A nanobody against archaeal signal peptidase I

The starting design is a nanobody (VHH) that sits on the strands and adjoining loops of archaeal signal peptidase I, chiefly through CDR2. All structures and binding effects described here are computed, and none has been measured.

Target sequence: MEVLKGNFNEGNEKHRGWIIGHFIDEKSPFHSKDFEIKWGRYKKGDSKISIGKNLKSETLTIMIHGRLKIIFPEYKKTFILDKEGDYLFFPKNISHSWVAEEDCMIIGIRWPSIPNDQKIV

Starting design: QVQLQESGGGLVQPGGSLRLSCAASGSSISNSEIGWYRQAPGKQREPVAISDLDGFAMYAEPVKGRFTISRDNAQNKVYLQMNSLKPEDTAVYYCWLFERRNGEQSWGQGTQVTVSS

This is the structural model for those sequences.
Amino acid sequence: MEVLKGNFNEGNEKHRGWIIGHFIDEKSPFHSKDFEIKWGRYKKGDSKISIGKNLKSETLTIMIHGRLKIIFPEYKKTFILDKEGDYLFFPKNISHSWVAEEDCMIIGIRWPSIPNDQKIV
Amino acid sequence: QVQLQESGGGLVQPGGSLRLSCAASGSSISNSEIGWYRQAPGKQREPVAISDLDGFAMYAEPVKGRFTISRDNAQNKVYLQMNSLKPEDTAVYYCWLFERRNGEQSWGQGTQVTVSS
Repeated sequence: MEVLKGNFNEGNEKHRGWIIGHFIDEKSPFHSKDFEIKWGRYKKGDSKISIGKNLKSETLTIMIHGRLKIIFPEYKKTFILDKEGDYLFFPKNISHSWVAEEDCMIIGIRWPSIPNDQKIV
Repeated sequence: QVQLQESGGGLVQPGGSLRLSCAASGSSISNSEIGWYRQAPGKQREPVAISDLDGFAMYAEPVKGRFTISRDNAQNKVYLQMNSLKPEDTAVYYCWLFERRNGEQSWGQGTQVTVSS
């Protein structure tokens, strides 16, 4: 049986919200080298201070609910996602960080899904 | 508050390996960014390897492919496996932790790594 039903709010702590990608067991239907997906649930005040960039992958962040600030320090730009369906796309090799200004639910997608694709800036 | 204790530094020949360990107390690392910075004599402290809040390892360009960061959440420790060491890697290595909930950073006392013949 290849049809699966489940709930990503359960059992995703092993990959810290990442539900699809190269890091998933190769026998799983959720293993993929083509893209990786994050089921991103954050509490107000959560943040990422470390500045990193994806060397080859591109990123799409989709807001489901909440308020998320995404920061691009090299370009001195900040974007707010705070309405259902708000999205932010950014290409490879761009430094970024983020702050959750409210409890958030987002879907993050990066493609392709490559081991060791992140670099500290 | 959070206390970080490094170990595993020492003297090693070029091409050798070392494994640094950092034990955290006073807070769980499971909700923290945690990693390693280094400072060579006369230079500014620089990031080396960070395990971010998403669980992805990030590396400084000079060490990518040679160093590997890992966590043990059960023992509240982080490790840095350093392979193919070069004289340029000589520095004091500091464990670093950023607490997600309160936005505070913590630093260890440092452990010396010397790569020399």

Numbering runs sequentially along each chain and follows no antibody scheme. In CDR2, D52 and D54 form salt bridges with target K48 and K38, F56 lies against target W18, F23 and R110, and I50, M58 and the Y59 backbone meet target I120. E33 of CDR1 hydrogen-bonds to target I49 and S50. In CDR3, W96 and F98 cover target I49, while R100 pairs with target D46. Each design is compared with the incumbent, the best so far.

1. A57P strengthens the modelled interaction and becomes the incumbent. The alanine only grazes target Q118, and proline has no lasting contact, so the contacts do not explain the gain. Proline may stiffen CDR2 in a useful shape.

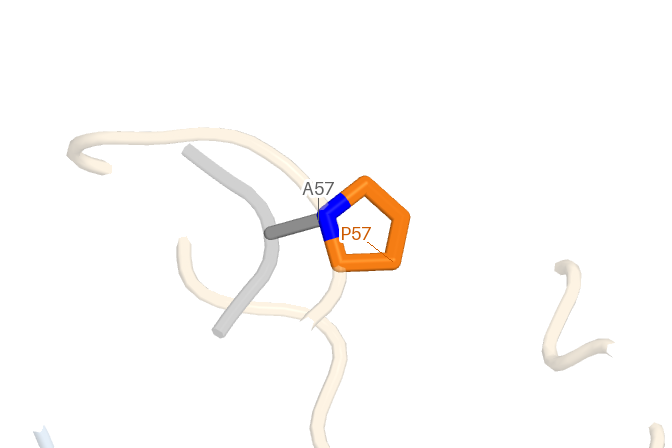
A57P, with no target residue near enough to draw; close-ups show old side chains gray, new ones orange and target residues blue. Each close-up shows one of several predicted models, with close polar atoms joined by dashes; only those that persist from model to model count as bonds in the text.

2. D52Q with G103Q gives a predicted loss. Q52 hydrogen-bonds to target K48 and Q118 but gives up the K48 salt bridge, while Q103 settles against target S47. The missing charge is a plausible cause, though the edits are not separated.

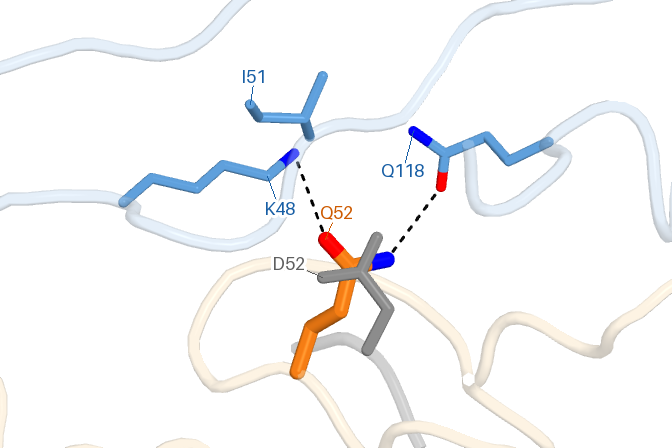
D52Q beside target K48, I51 and Q118.

3. F56R and R100G are favored by the calculation, and both are kept. In the incumbent, F56 touches target H22 and F23; R56 lies along W18 and F23 and forms a salt bridge with target E36, despite nearby target R110. R100 has come to sit near target K38 and K48, and glycine removes that like-charge encounter. Either edit could supply the gain.

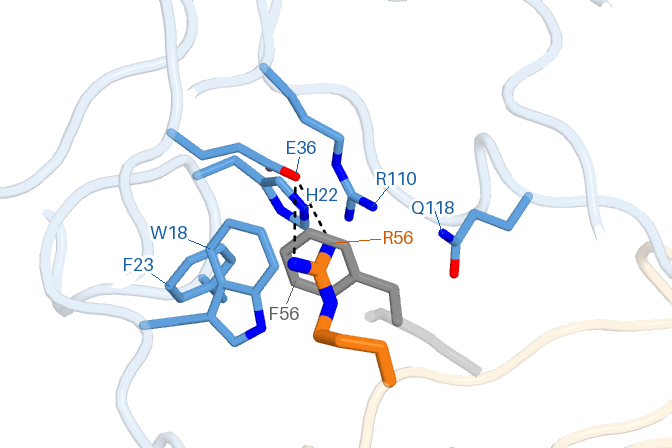
F56R among target W18, F23, E36 and R110, with the old binder laid onto the new pose.

4. L53K makes the modelled interaction much weaker. Leucine rests against target Y42, D46 and W98; lysine gains a salt bridge to D46 but leaves Y42. This partly aromatic site appears to prefer a nonpolar side chain, perhaps because stripping water from a charge is costly.

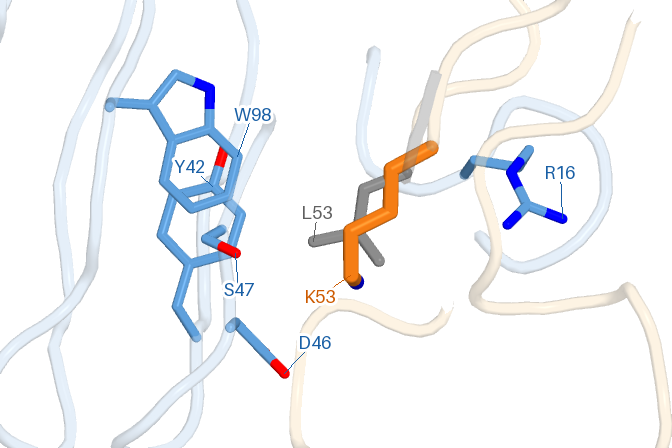
L53K beside target Y42, D46 and W98.

5. R56Y with M58I brings a large predicted loss. Tyrosine keeps target W18 but loses F23 and the E36 salt bridge. I58 retains target Q118 and I120 while trading K48 for K119. Neither edit can be blamed alone.

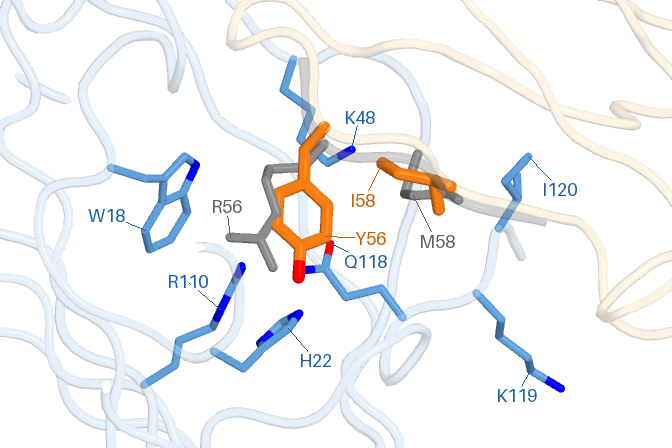
R56Y and M58I with target W18, K48, Q118, K119 and I120.

6. I50R with F98Y is strongly disfavored. In the incumbent, I50 touches target S50 and I120, and F98 touches target I49; the new design cannot be placed reliably. A long, charged side chain may fit poorly against I120.

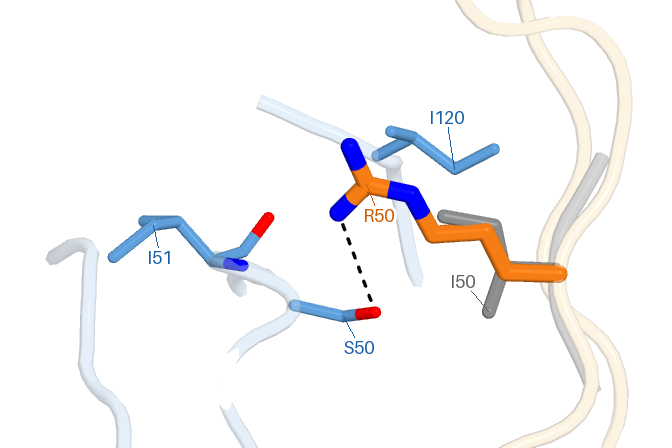
I50R near target S50, I51 and I120.

7. L53I with F98Y yields a predicted gain, and this design becomes the incumbent. I53 keeps target D46 and W98 but leaves Y42, so losing Y42 is unlikely by itself to explain design 4. Y98 still covers target I49, and its acceptance here points to I50R as the trouble in design 6. The small contact changes do not reveal which edit helps.

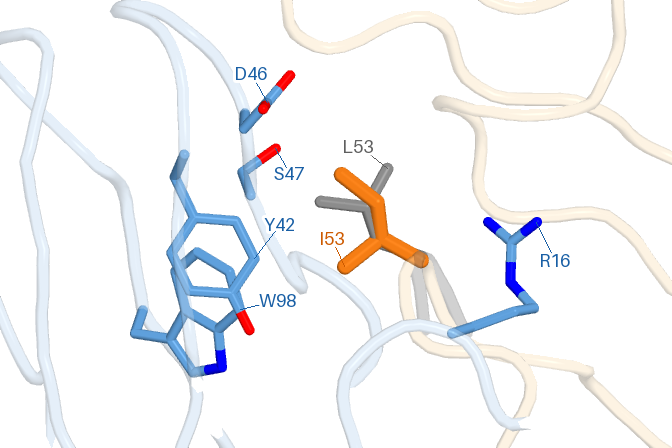
L53I beside target Y42, D46 and W98.

8. M58E leaves the modelled interaction about the same and is not kept. Glutamate stays against target Q118 and I120 and forms a salt bridge with target K48, but binder D52 loses its own bridge to that lysine. One ion pair seems simply to replace another.

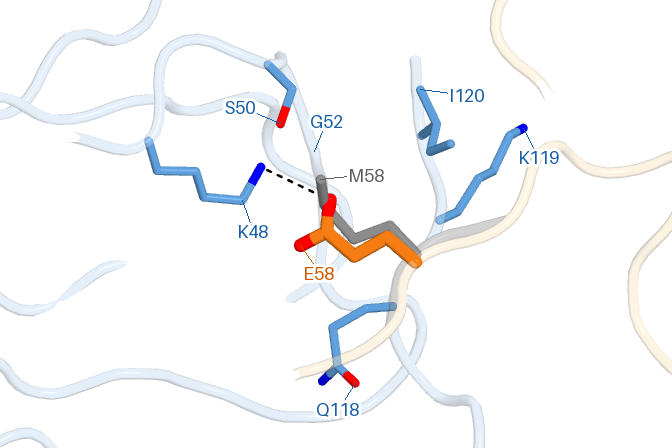
M58E with target K48, Q118 and I120.

9. W96L causes a large predicted loss. Tryptophan presses against target I49, whereas leucine finds no stable partner. Although binder E33 picks up contact with I49, the reach and broad face of the ring appear hard to replace.

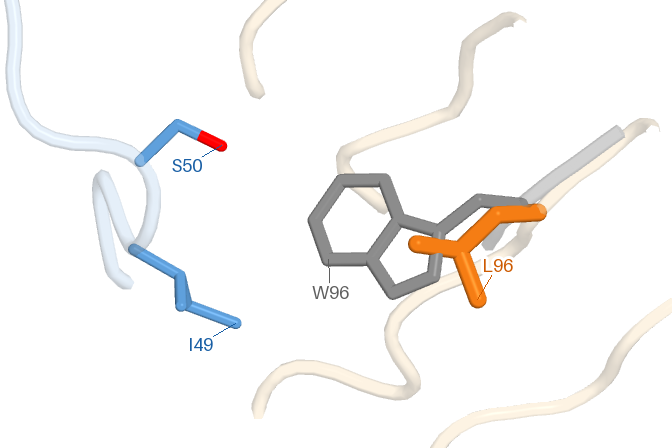
W96L beside target I49 and S50.

10. S32R with M58E is disfavored by the calculation. E58 again pairs with target K48, and binder S30 loses its backbone bond to target R16. Since M58E alone is neutral, S32R or the combination is implicated, presumably indirectly, as neither residue at 32 holds a target contact.

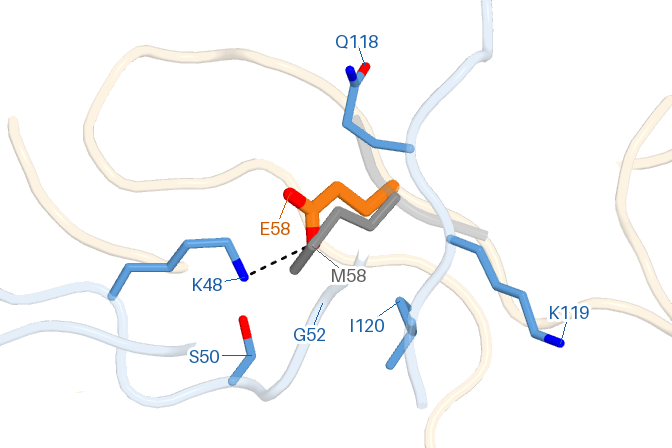
M58E near target K48, S50, Q118 and I120.

11. With S30N and Y98T, the modelled interaction gets much weaker. N30 preserves the backbone bond to target R16 and T98 still touches target I49, but binder R101 loses its salt bridge to target D46. A ring at 98 may help position CDR3, though S30N cannot be excluded.

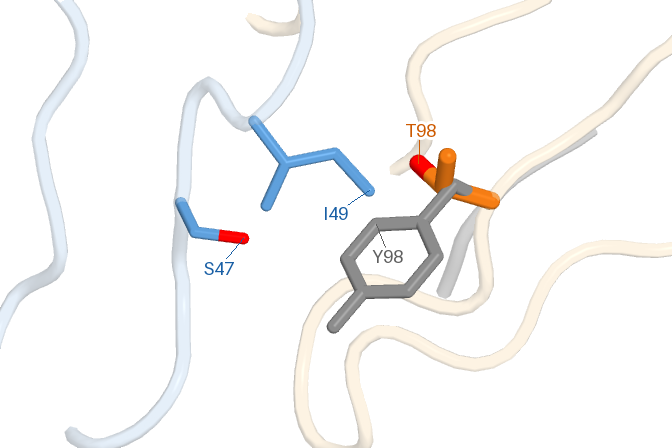
Y98T beside target S47 and I49.

12. R56T makes no appreciable predicted difference, and the incumbent stays. Threonine gives up target W18, F23 and E36, but touches Q118 and hydrogen-bonds to R110, where arginine meets a like charge. These changes may offset each other; the E36 salt bridge is evidently dispensable.

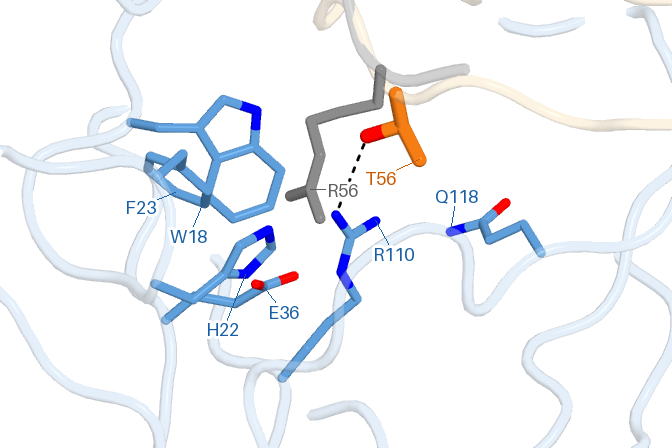
R56T among target W18, E36, R110 and Q118.

13. G55P with R101I produces a large predicted loss, with no dependable placement on the target. Isoleucine cannot reproduce the salt bridge from R101 to target D46. G55 only brushes target R16, but proline there could distort the CDR2 turn.

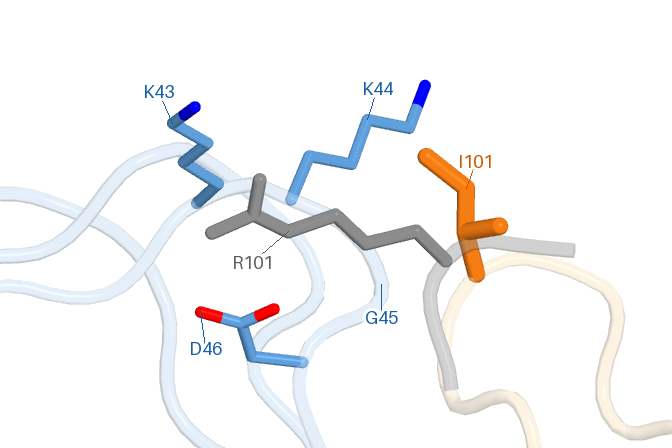
R101I near target K43, K44, G45 and D46.

14. D52Y and Y98M are heavily disfavored, and the arrangement of the complex is again uncertain. The edits remove both an acid paired with target K48 and a ring lying on target I49. Either removal could matter, in line with designs 2 and 11.

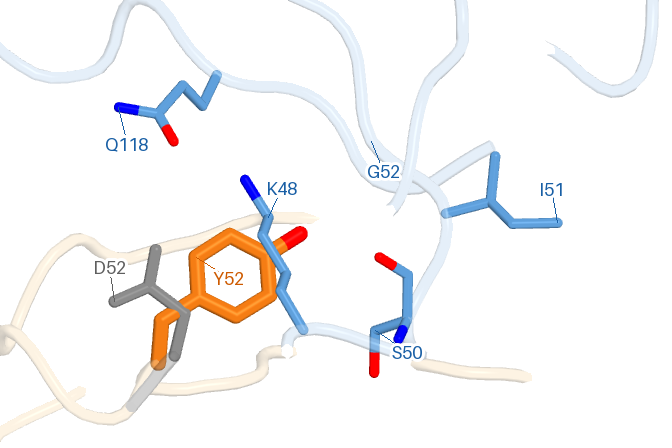
D52Y near target K48, S50 and Q118, with the variant laid onto the earlier design's pose.

15. D54Y with R101L greatly weakens the modelled interaction, leaving no trustworthy binding geometry. In the incumbent, D54 pairs with target K38 and hydrogen-bonds to Y42, while R101 pairs with target D46. Removing these complementary charges is a likely cause.

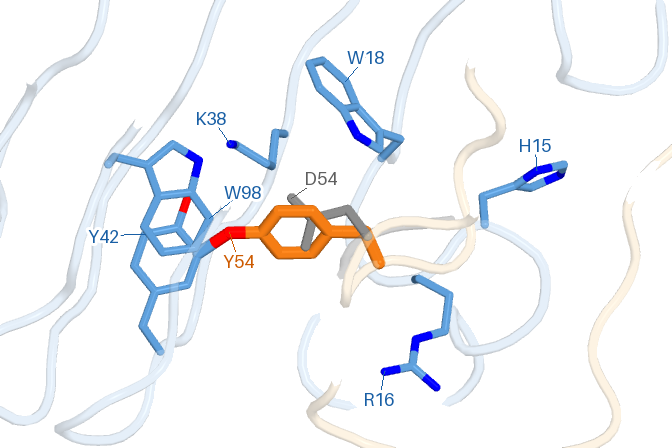
D54Y near target K38, Y42 and W98.

16. D54Y with Y59S gives a large predicted loss. Y54 lies against target Y42, D46 and W98 but has no salt bridge to K38, and binder D52 loses its bridge to target K48. S59 preserves the backbone bonds to target Q118 and I120, so suspicion falls mainly on D54Y, though it is never tested alone.

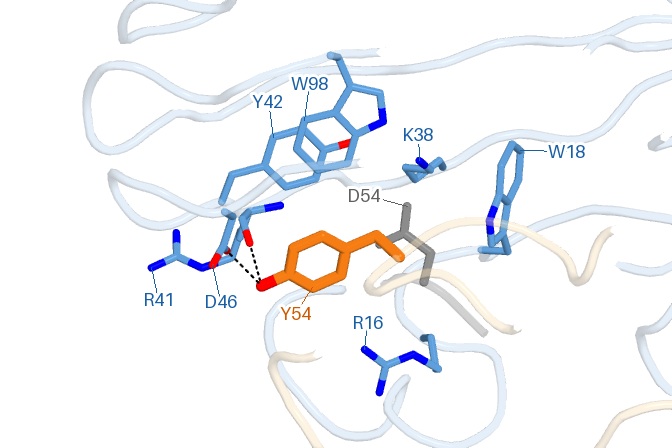
D54Y among target K38, Y42, D46 and W98.

17. W96L with R101M is strongly disfavored by the calculation. L96 again lets go of target I49, and M101 exchanges the target D46 salt bridge for contacts around target K44 and V99. W96L alone causes a large loss, so the effect of R101M remains unclear.

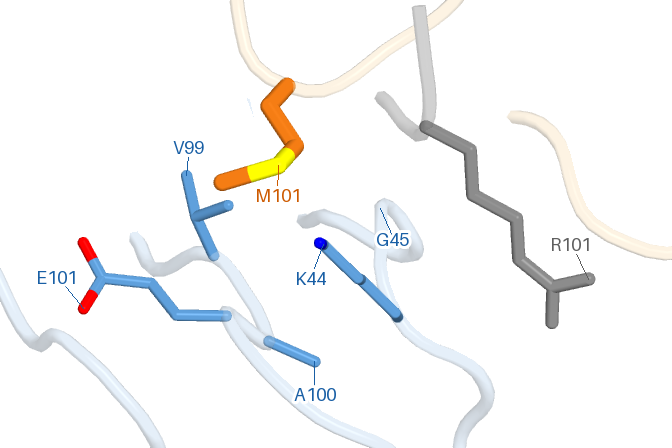
R101M near target K44, G45, V99 and E101, with the old binder laid onto the new pose.

18. N31K with R56A weakens the modelled interaction. Binder position 31 remains at the fringe of the interface, while A56 abandons target W18, F23 and E36. Unlike threonine, alanine offers nothing in exchange, which may explain the loss, although K31 also brings a positive charge near target R16.

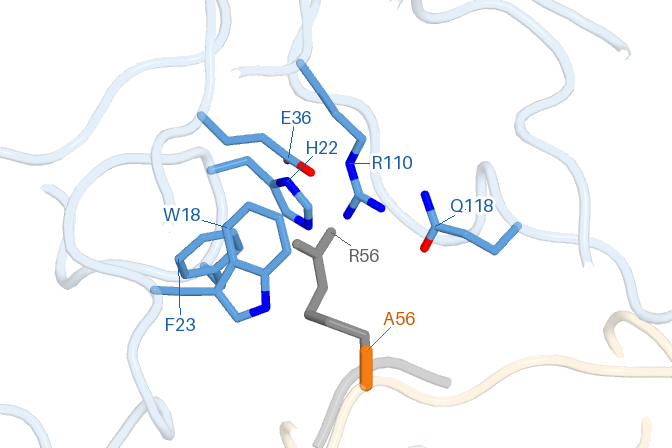
R56A among target W18, F23, E36 and R110.

The best design overall is design 7, which carries L53I, F56R, A57P, F98Y and R100G. Its modelled interaction is much stronger than that of the start, and its interface is predicted with confidence.

Final design: QVQLQESGGGLVQPGGSLRLSCAASGSSISNSEIGWYRQAPGKQREPVAISDIDGRPMYAEPVKGRFTISRDNAQNKVYLQMNSLKPEDTAVYYCWLYEGRNGEQSWGQGTQVTVSS

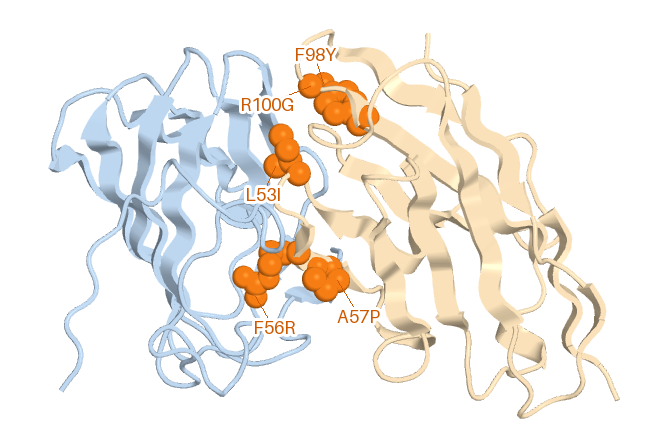
The final complex, with the target pale blue, the binder pale orange and side chains that differ from the start as orange spheres.

The predictions favor a binder that matches this target's charges: acids at 52 and 54 for target K48 and K38, and arginine at 101 for target D46, although the evidence comes from paired edits. They also favor aromatic cover for target I49, most clearly tryptophan at 96 and probably a ring at 98, with aliphatic side chains at 50 and 53 against target I120 and W98. Hydrogen bonds from binder E33 and the backbone at 30 and 59 complete the site. Proline is favored at 57, as is arginine at 56 together with glycine at 100, while threonine at 56 and glutamate at 58 are each tolerated.

The calculations argue against positive charge at 53 and probably 50, smaller side chains over target I49, and tyrosine in place of the CDR2 acids. A new salt bridge is no assurance of a predicted gain when it displaces an existing one or puts charge into a largely nonpolar site.